# Fitting a nanobody to ferrous iron transport protein A

A leucine set in a helix, just past a proline-rich loop, marks the site considered here on ferrous iron transport protein A from a Chloroflexaceae bacterium. The binder is a 118-residue nanobody. Every structure and outcome below is computed, so statements about binding are predictions and not measurements.

Target sequence: MSDTPQPAPSSPLIPLSLIACGQWVRVRDVTADAKSSHRLQDLGIVRGARLRMVQDDGRLLLVAVGDTRIGLARGLAQRVRVQIEEECAA

Starting nanobody: QVQLVETGGGLVQAGGSLRLSCATSGFISSAPLRGWYRQAPGKERELVASINNGGNIYYADSVKGRFTISRDNAKNTISLEMNSLKPDDTAVYYCNIYDLRRASGTNWGQGTQVTVSS

In silico complex, binder last:
Amino acid sequence: MSDTPQPAPSSPLIPLSLIACGQWVRVRDVTADAKSSHRLQDLGIVRGARLRMVQDDGRLLLVAVGDTRIGLARGLAQRVRVQIEEECAA
Amino acid sequence: QVQLVETGGGLVQAGGSLRLSCATSGFISSAPLRGWYRQAPGKERELVASINNGGNIYYADSVKGRFTISRDNAKNTISLEMNSLKPDDTAVYYCNIYDLRRASGTNWGQGTQVTVSS
């Protein structure tokens, strides 16, 4: 019986609210209503943005967008779908 | 290597309940993201529910309030309790464990069929 490699998705879309502290992620999709989407956009959390998960205290997720740290309510963060990325070299 | 076996599917009438179980064996990472997915004919596989190592839970809007994900680390099982089932819940259900540190998941299993008749 041959083993056909069926790799698990190498980069599945994960709700931001479930990302581990210290990880770098890229925003791939935002599945929120218009008000929530505008709020995320004002914070720089848009498709293509690169974020770092800093801290999750159970109520707020603290994420870094560039040099800025932003607290997101869990309900809002779960509307942001991300892929895990390696920290940039150099 | 982690192996996953889904059980508990079946045929149920709308409004009914089912409880899916996912037996896991093998090494599980220090940062697992455990999830249930489903795929209806002609549709993409979608995330239904997931739970991370810290106990934080996600539910898709379509199942929130009706489905409950849980884990039993002592028994190496992941469960999905499904209540108030609708015909739209008809799909093959899969479990998966994603390793957040390695950015990789397990291979997909065969899944378990859930069919909800009207």
């Amino acid at each position: 019986m041959s083993d056909t490699p069926q790799p698990a998705p190498s980069s599945p879309l994960i709700p931001l609210s479930l990302i581990a502290c210290g990880q770098w992620v890229r925003v791939r999709d935002v599945t929120a209503d218009a008000k929530s989407s505008h709020r995320l956009q004002d914070l720089g959390i848009v498709r293509g943005a690169r974020l770092r998960m800093v801290q999750d205290d159970g109520r707020l997720l603290l994420v870094a967008v560039g040099d800025t740290r932003i607290g997101l309510a869990r309900g809002l963060a779960q509307r942001v779908r991300v892929q895990i990325e390696e920290e940039c070299a150099a | 290597q982690v192996q996953l076996v889904e059980t508990g599917g079946g045929l149920v009438q709308a409004g009914g309940s089912l409880r899916l179980s996912c037996a896991t064996s093998g090494f599980i990472s220090s940062a697992p993201l455990r999830g249930w997915y489903r795929q209806a004919p002609g549709k993409e596989r979608e995330l239904v529910a997931s739970i991370n190592n810290g106990g934080n839970i996600y539910y898709a809007d379509s199942v929130k309030g009706r489905f409950t994900i849980s884990r039993d680390n002592a028994k190496n099982t992941i469960s999905l309790e499904m209540n108030s089932l609708k015909p739209d819940d008809t799909a093959v259900y899969y479990c998966n464990i994603y390793d957040l540190r390695r950015a990789s998941g397990t291979n997909w299993g065969q899944g378990t069929q859930v069919t909800v008749s009207s």

Numbering runs sequentially along each chain, without an antibody scheme. Initially, the binder's Leu33, Leu47, Tyr58 and Tyr98 cover the target's Pro12, Ile14, Pro15 and Leu18, while binder Asp61 forms a salt bridge with target Arg79. This design is the first running best.

## Variant 1

The binder takes tyrosine 98 to asparagine and asparagine 107 to glycine, both in CDR3; predicted binding is greatly diminished. Tyr98 lies against the target's Pro12, Ile14 and Ile84, whereas Asn107 has no regular partner. The variant cannot be placed confidently, so losing the ring's nonpolar contact is only a plausible cause.

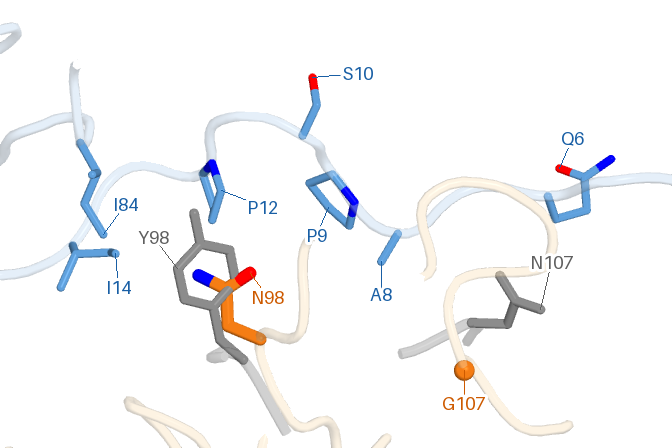
Tyrosine 98 to asparagine and asparagine 107 to glycine, overlaid on the earlier pose near target Pro12, Ile14 and Ile84, with old side chains gray, new ones orange and target residues blue. Here and below, any dashes link polar atoms that lie close in one sampled model; the description keeps to bonds found in a majority of the models.

## Variant 2

I'd call isoleucine 57 to phenylalanine, tyrosine 98 to lysine and leucine 100 to threonine a predicted loser for binding. In the running best, Ile57 in CDR2 grazes target Leu18, and the backbone of Leu100 in CDR3 hydrogen-bonds to target Gln23. The Tyr98 ring is removed again, but no reliable pose emerges to show which replacement matters.

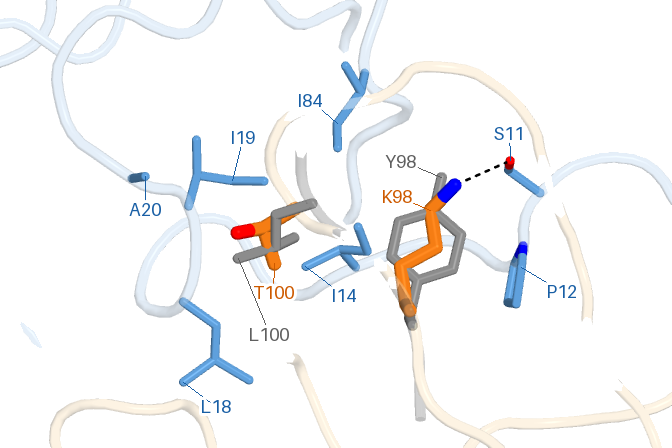
Leucine 100 to threonine and tyrosine 98 to lysine, near target Pro12, Ile14 and Ile19.

## Variant 3

Serine 50 to proline with asparagine 56 to tryptophan, both in CDR2, is likely about neutral for predicted binding. Pro50 rests on target Leu18, which serine only brushes. Trp56 lies against the target's Gly58 and Arg74 but gives up asparagine's hydrogen bonds to target Asp56 and Arg74. Added packing may offset lost polar bonds. The starting design remains the running best.

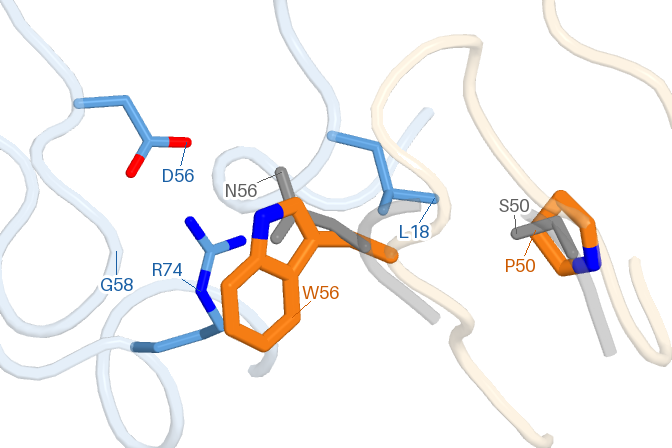
Asparagine 56 to tryptophan and serine 50 to proline, with target Leu18, Asp56, Gly58 and Arg74.

## Variant 4

The binder takes asparagine 56 to serine, tyrosine 98 to arginine and threonine 106 to asparagine; predicted binding is enhanced, and all three are carried forward. Ser56 keeps only light contact with the target. Arg98 lies along target Ile14 and hydrogen-bonds to the backbone of target Pro12, while Asn106, at a previously unengaged CDR3 position, bonds to target Ser11.

The pose shifts: binder Trp108 settles on Pro12, and binder Ala103 trades packing on target Ile84 for a backbone hydrogen bond to Ser11. A closer hold on this target loop may explain the gain, though no replacement can be credited alone.

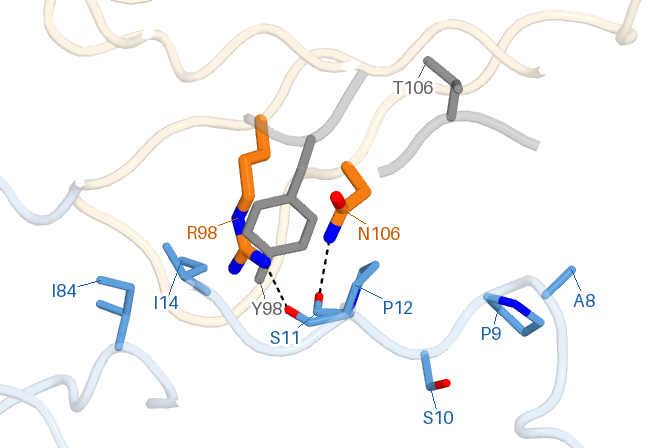
Tyrosine 98 to arginine and threonine 106 to asparagine, beside target Ser11, Pro12 and Ile14.

## Variant 5

I'd call glycine 54 to asparagine with tyrosine 58 to phenylalanine, both in CDR2, a big predicted winner, and the pair enters the running best. Position 54 has no consistent target contact before or after. Phe58 keeps the ring against the target's Pro15, Leu18 and Gln78 but lacks the hydroxyl that bonds to target Arg81. The binder's Arg98 and Ala103 also lose their hydrogen bonds to the target loop.

These losses do not explain a gain. One possibility is that burying the hydroxyl costs more in displaced water than its bond repays, although Asn54 could also contribute indirectly.

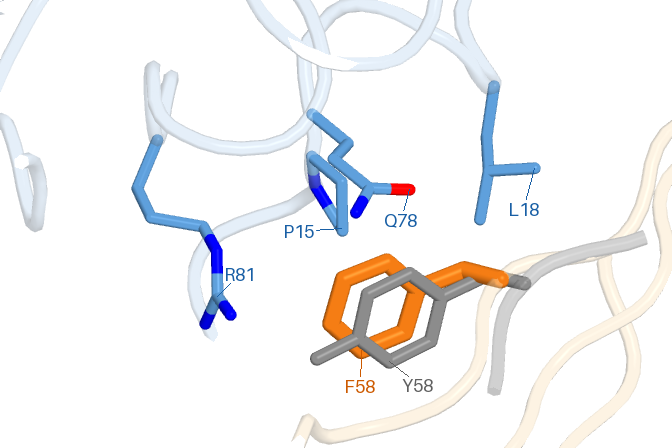
Tyrosine 58 to phenylalanine among target Pro15, Leu18, Gln78 and Arg81.

## Variant 6

Phenylalanine 58 to tyrosine, arginine 98 to tyrosine and asparagine 106 to threonine are together likely very detrimental to predicted binding. Tyr58 regains its bond to target Arg81, and Tyr98 again covers target Pro12, Ile14 and Ile84. However, Thr106 loses asparagine's hold on target Ser11 and Pro12, and as the pose shifts, the binder's framework residues Tyr37 and Trp108 leave Pro12. The restored contacts seem a poor exchange for that grip.

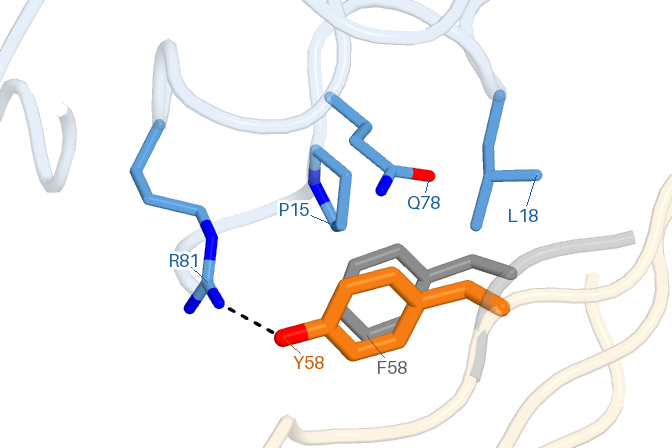
Phenylalanine 58 to tyrosine, with target Pro15, Leu18, Gln78 and Arg81.

## Variant 7

The binder takes leucine 100 to isoleucine and alanine 103 to arginine; predicted binding is sharply diminished. Ile100 packs against target Ile14 and Ile19 in place of the backbone bond to target Gln23. Arg103 reaches target Ile84 and bonds through its backbone to target Ser11, both of which alanine merely skims. The Gln23 bond may be worth more than these additions, or the branched isoleucine may distort CDR3.

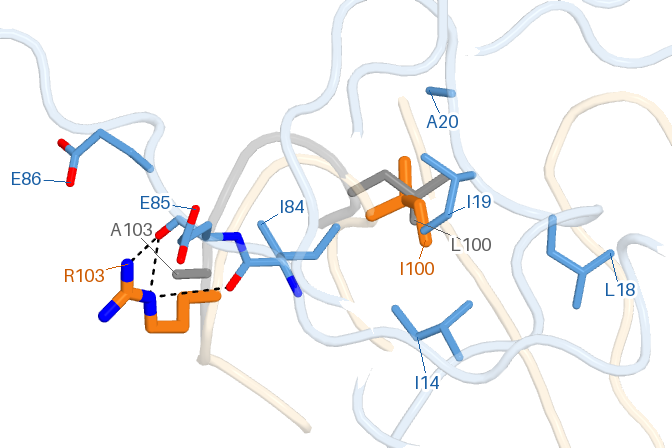
Leucine 100 to isoleucine and alanine 103 to arginine, near target Ile14, Ile19 and Ile84.

## Variant 8

I'd call serine 56 to asparagine with arginine 98 to tyrosine a heavy predicted loser. Asn56, like serine, only grazes the target and does not recover its original hydrogen bonds. Tyr98 adds target Pro12 and Ile84 to the Ile14 contact, but binder Asn106 loses its bond to target Ser11 and binder Trp108 leaves Pro12. The ring may gain its contacts at its neighbours' expense.

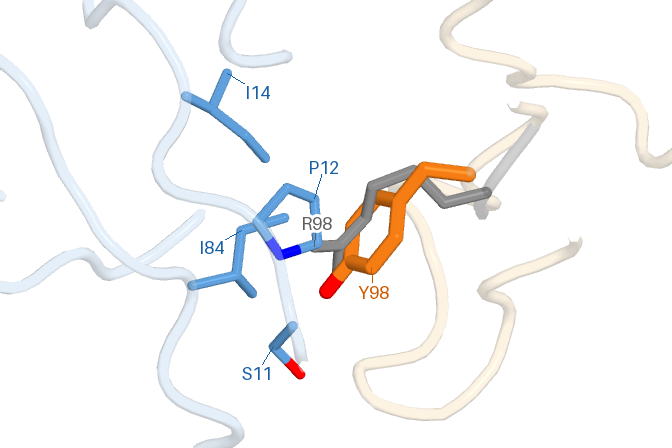
Arginine 98 to tyrosine, with target Ser11, Pro12, Ile14 and Ile84.

## Variant 9

Serine 56 to lysine with arginine 98 to glutamine is likely to harm predicted binding severely. Lys56 brings a positive charge close to target Arg74, where serine is small and neutral. Gln98 keeps target Ile14 and adds Ile84, but the bond from binder Asn106 to target Ser11 disappears again. Charge repulsion and a looser hold on the loop could both contribute.

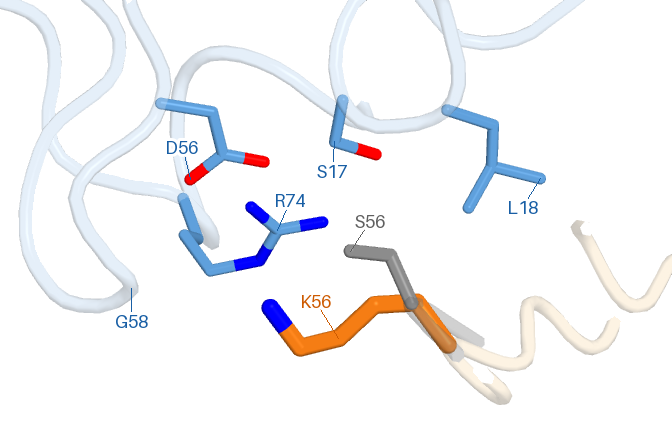
Serine 56 to lysine, near target Asp56 and Arg74.

## Variant 10

The binder takes phenylalanine 58 to tyrosine and alanine 103 to proline; predicted binding falls steeply. Tyr58 retains the ring's packing and bonds to target Arg81. Pro103 turns alanine's light touch into packing on target Ile84 and Glu86, and binder Arg98 regains the backbone of target Pro12. The added contacts leave the loss unexplained; a costly hydroxyl or a stiffened CDR3 would each fit.

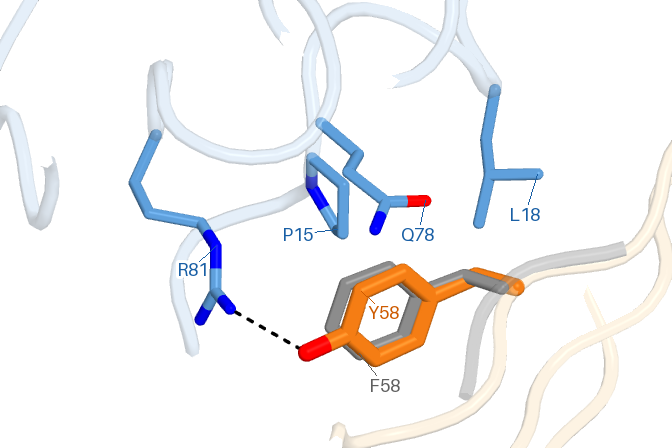
Phenylalanine 58 to tyrosine, beside target Pro15, Leu18, Gln78 and Arg81.

## Variant 11

I'd call arginine 102 to leucine with asparagine 106 to lysine, both in CDR3, a major predicted loser. Arg102 only brushes target Ile84, whereas Asn106 bonds to target Ser11 and rests on Pro12. A long, charged lysine may be unable to do the short amide's job, but the variant's position on the target is too uncertain to confirm this.

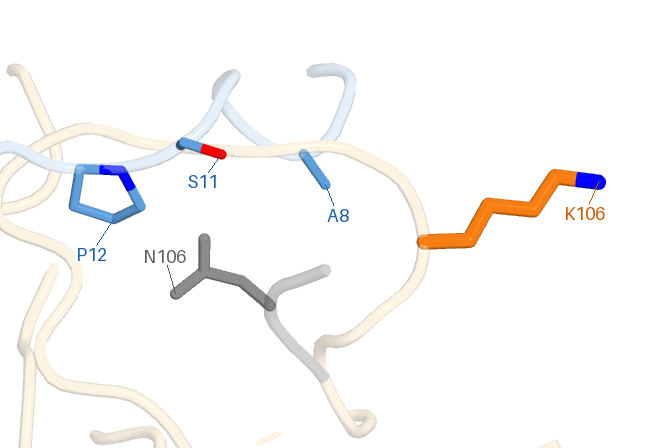
Asparagine 106 to lysine, overlaid on the earlier pose near target Ser11 and Pro12.

## Variant 12

Arginine 98 to aspartate, leucine 100 to phenylalanine and alanine 103 to valine are likely, as a set, highly detrimental to predicted binding. They alter the binder's contact with target Ile14, the residue bonding to target Gln23, and a light contact near target Ile84. No dependable pose results. Aspartate lacks the long hydrocarbon stem that arginine can lay against Ile14, which is one possible cause.

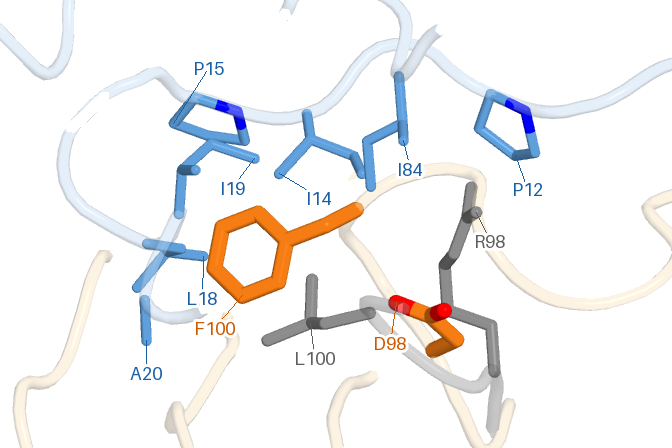
Leucine 100 to phenylalanine and arginine 98 to aspartate, overlaid on the earlier pose near target Pro12, Ile14 and Ile19.

## Variant 13

The binder takes serine 56 to arginine, isoleucine 57 to threonine and phenylalanine 58 to tyrosine; predicted binding is much diminished. Arg56 forms a salt bridge with target Asp56 but also approaches the like-charged target Arg74. Thr57 grazes target Leu18 as isoleucine does. Tyr58 bonds to target Arg81, and binder Arg98 to the backbone of target Pro12. Repulsion, the returning hydroxyl or both may outweigh these new bonds.

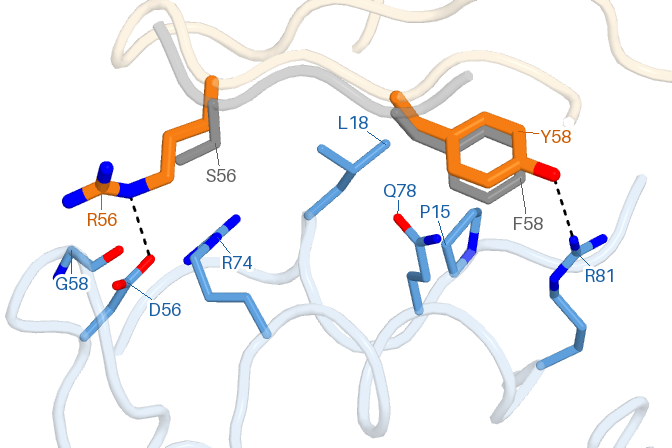
Phenylalanine 58 to tyrosine and serine 56 to arginine, with target Leu18, Asp56, Arg74 and Arg81.

## Variant 14

I'd call serine 50 to proline with serine 104 to methionine a substantial predicted loser. Pro50 again presses on target Leu18, but binder Phe58 now loses that contact. In CDR3, Met104 skims target Ser11, as serine does, and also Glu86. Proline is tolerated in variant 3, so any harm from it presumably depends on its neighbours, perhaps through competition with Phe58.

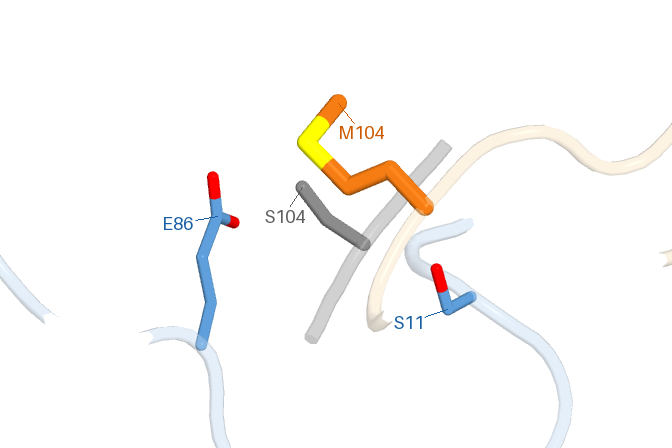
Serine 104 to methionine, near target Ser11 and Glu86.

## Variant 15

Leucine 33 to glutamine, serine 50 to tyrosine and arginine 102 to isoleucine are likely very damaging to predicted binding. Leu33 in CDR1 spans target Ile14 and Leu18, while Ser50 and Arg102 lightly touch target Leu18 and Ile84, respectively. A polar amide may suit that greasy patch poorly, and tyrosine may crowd it, but the model offers no trustworthy pose to check.

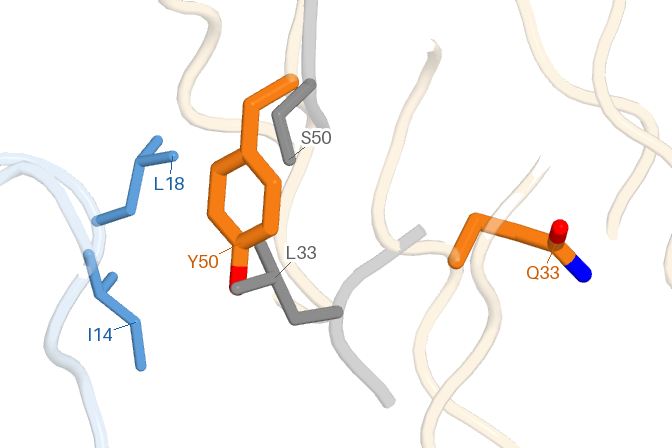
Leucine 33 to glutamine and serine 50 to tyrosine, overlaid on the earlier pose by target Ile14 and Leu18.

## Variant 16

The binder takes leucine 33 to phenylalanine and asparagine 106 to isoleucine; predicted binding is greatly diminished. Phenylalanine is nonpolar like leucine but may be too bulky against target Ile14 and Leu18. Isoleucine's side chain cannot hydrogen-bond to target Ser11. Both explanations remain inferences, since the binding pose is unresolved.

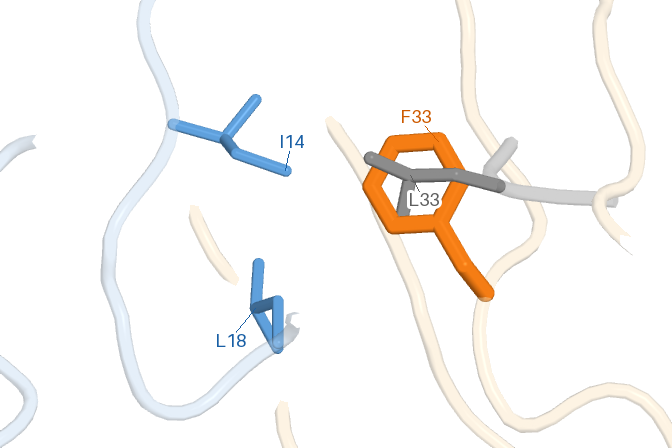
Leucine 33 to phenylalanine, overlaid on the earlier pose by target Ile14 and Leu18.

## What this target wants from a binder

The overall best is variant 5, with a confidently modelled interface and far better predicted binding than the start. It carries Asn54, Ser56, Phe58, Arg98 and Asn106.

Final nanobody: QVQLVETGGGLVQAGGSLRLSCATSGFISSAPLRGWYRQAPGKERELVASINNNGSIFYADSVKGRFTISRDNAKNTISLEMNSLKPDDTAVYYCNIRDLRRASGNNWGQGTQVTVSS

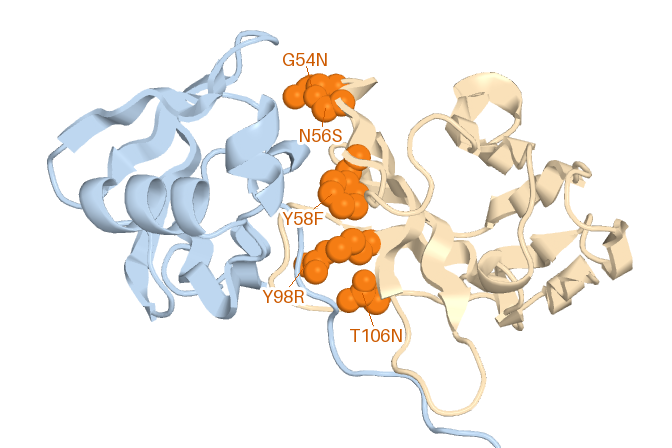
The final complex, with the target pale blue, the binder pale orange and the side chains that differ from the start as orange spheres.

The predictions favor well-fitted nonpolar cover for the target's Ile14, Pro15 and Leu18, supplied by the binder's Leu33, Leu47, Phe58 and, probably through its long stem, Arg98. They favor enclosing target Pro12 with the aromatic Tyr37 and Trp108 and with Asn106, whose short polar side chain suits target Ser11. The modelled interface also keeps binder Asp61 paired with target Arg79, Asn52 bonded to the backbone of target Leu18, and the Leu100 backbone bonded to target Gln23.

Because replacements always come in groups, the cautions are tentative. The predictions favor a small neutral residue at binder position 56 over a positive charge near target Arg74, and phenylalanine over tyrosine at 58. They discourage changing the size or polarity of Leu33, replacing Arg98, Leu100 or Asn106, and adding bulk at 103, since extra contacts here often accompany weaker predicted binding.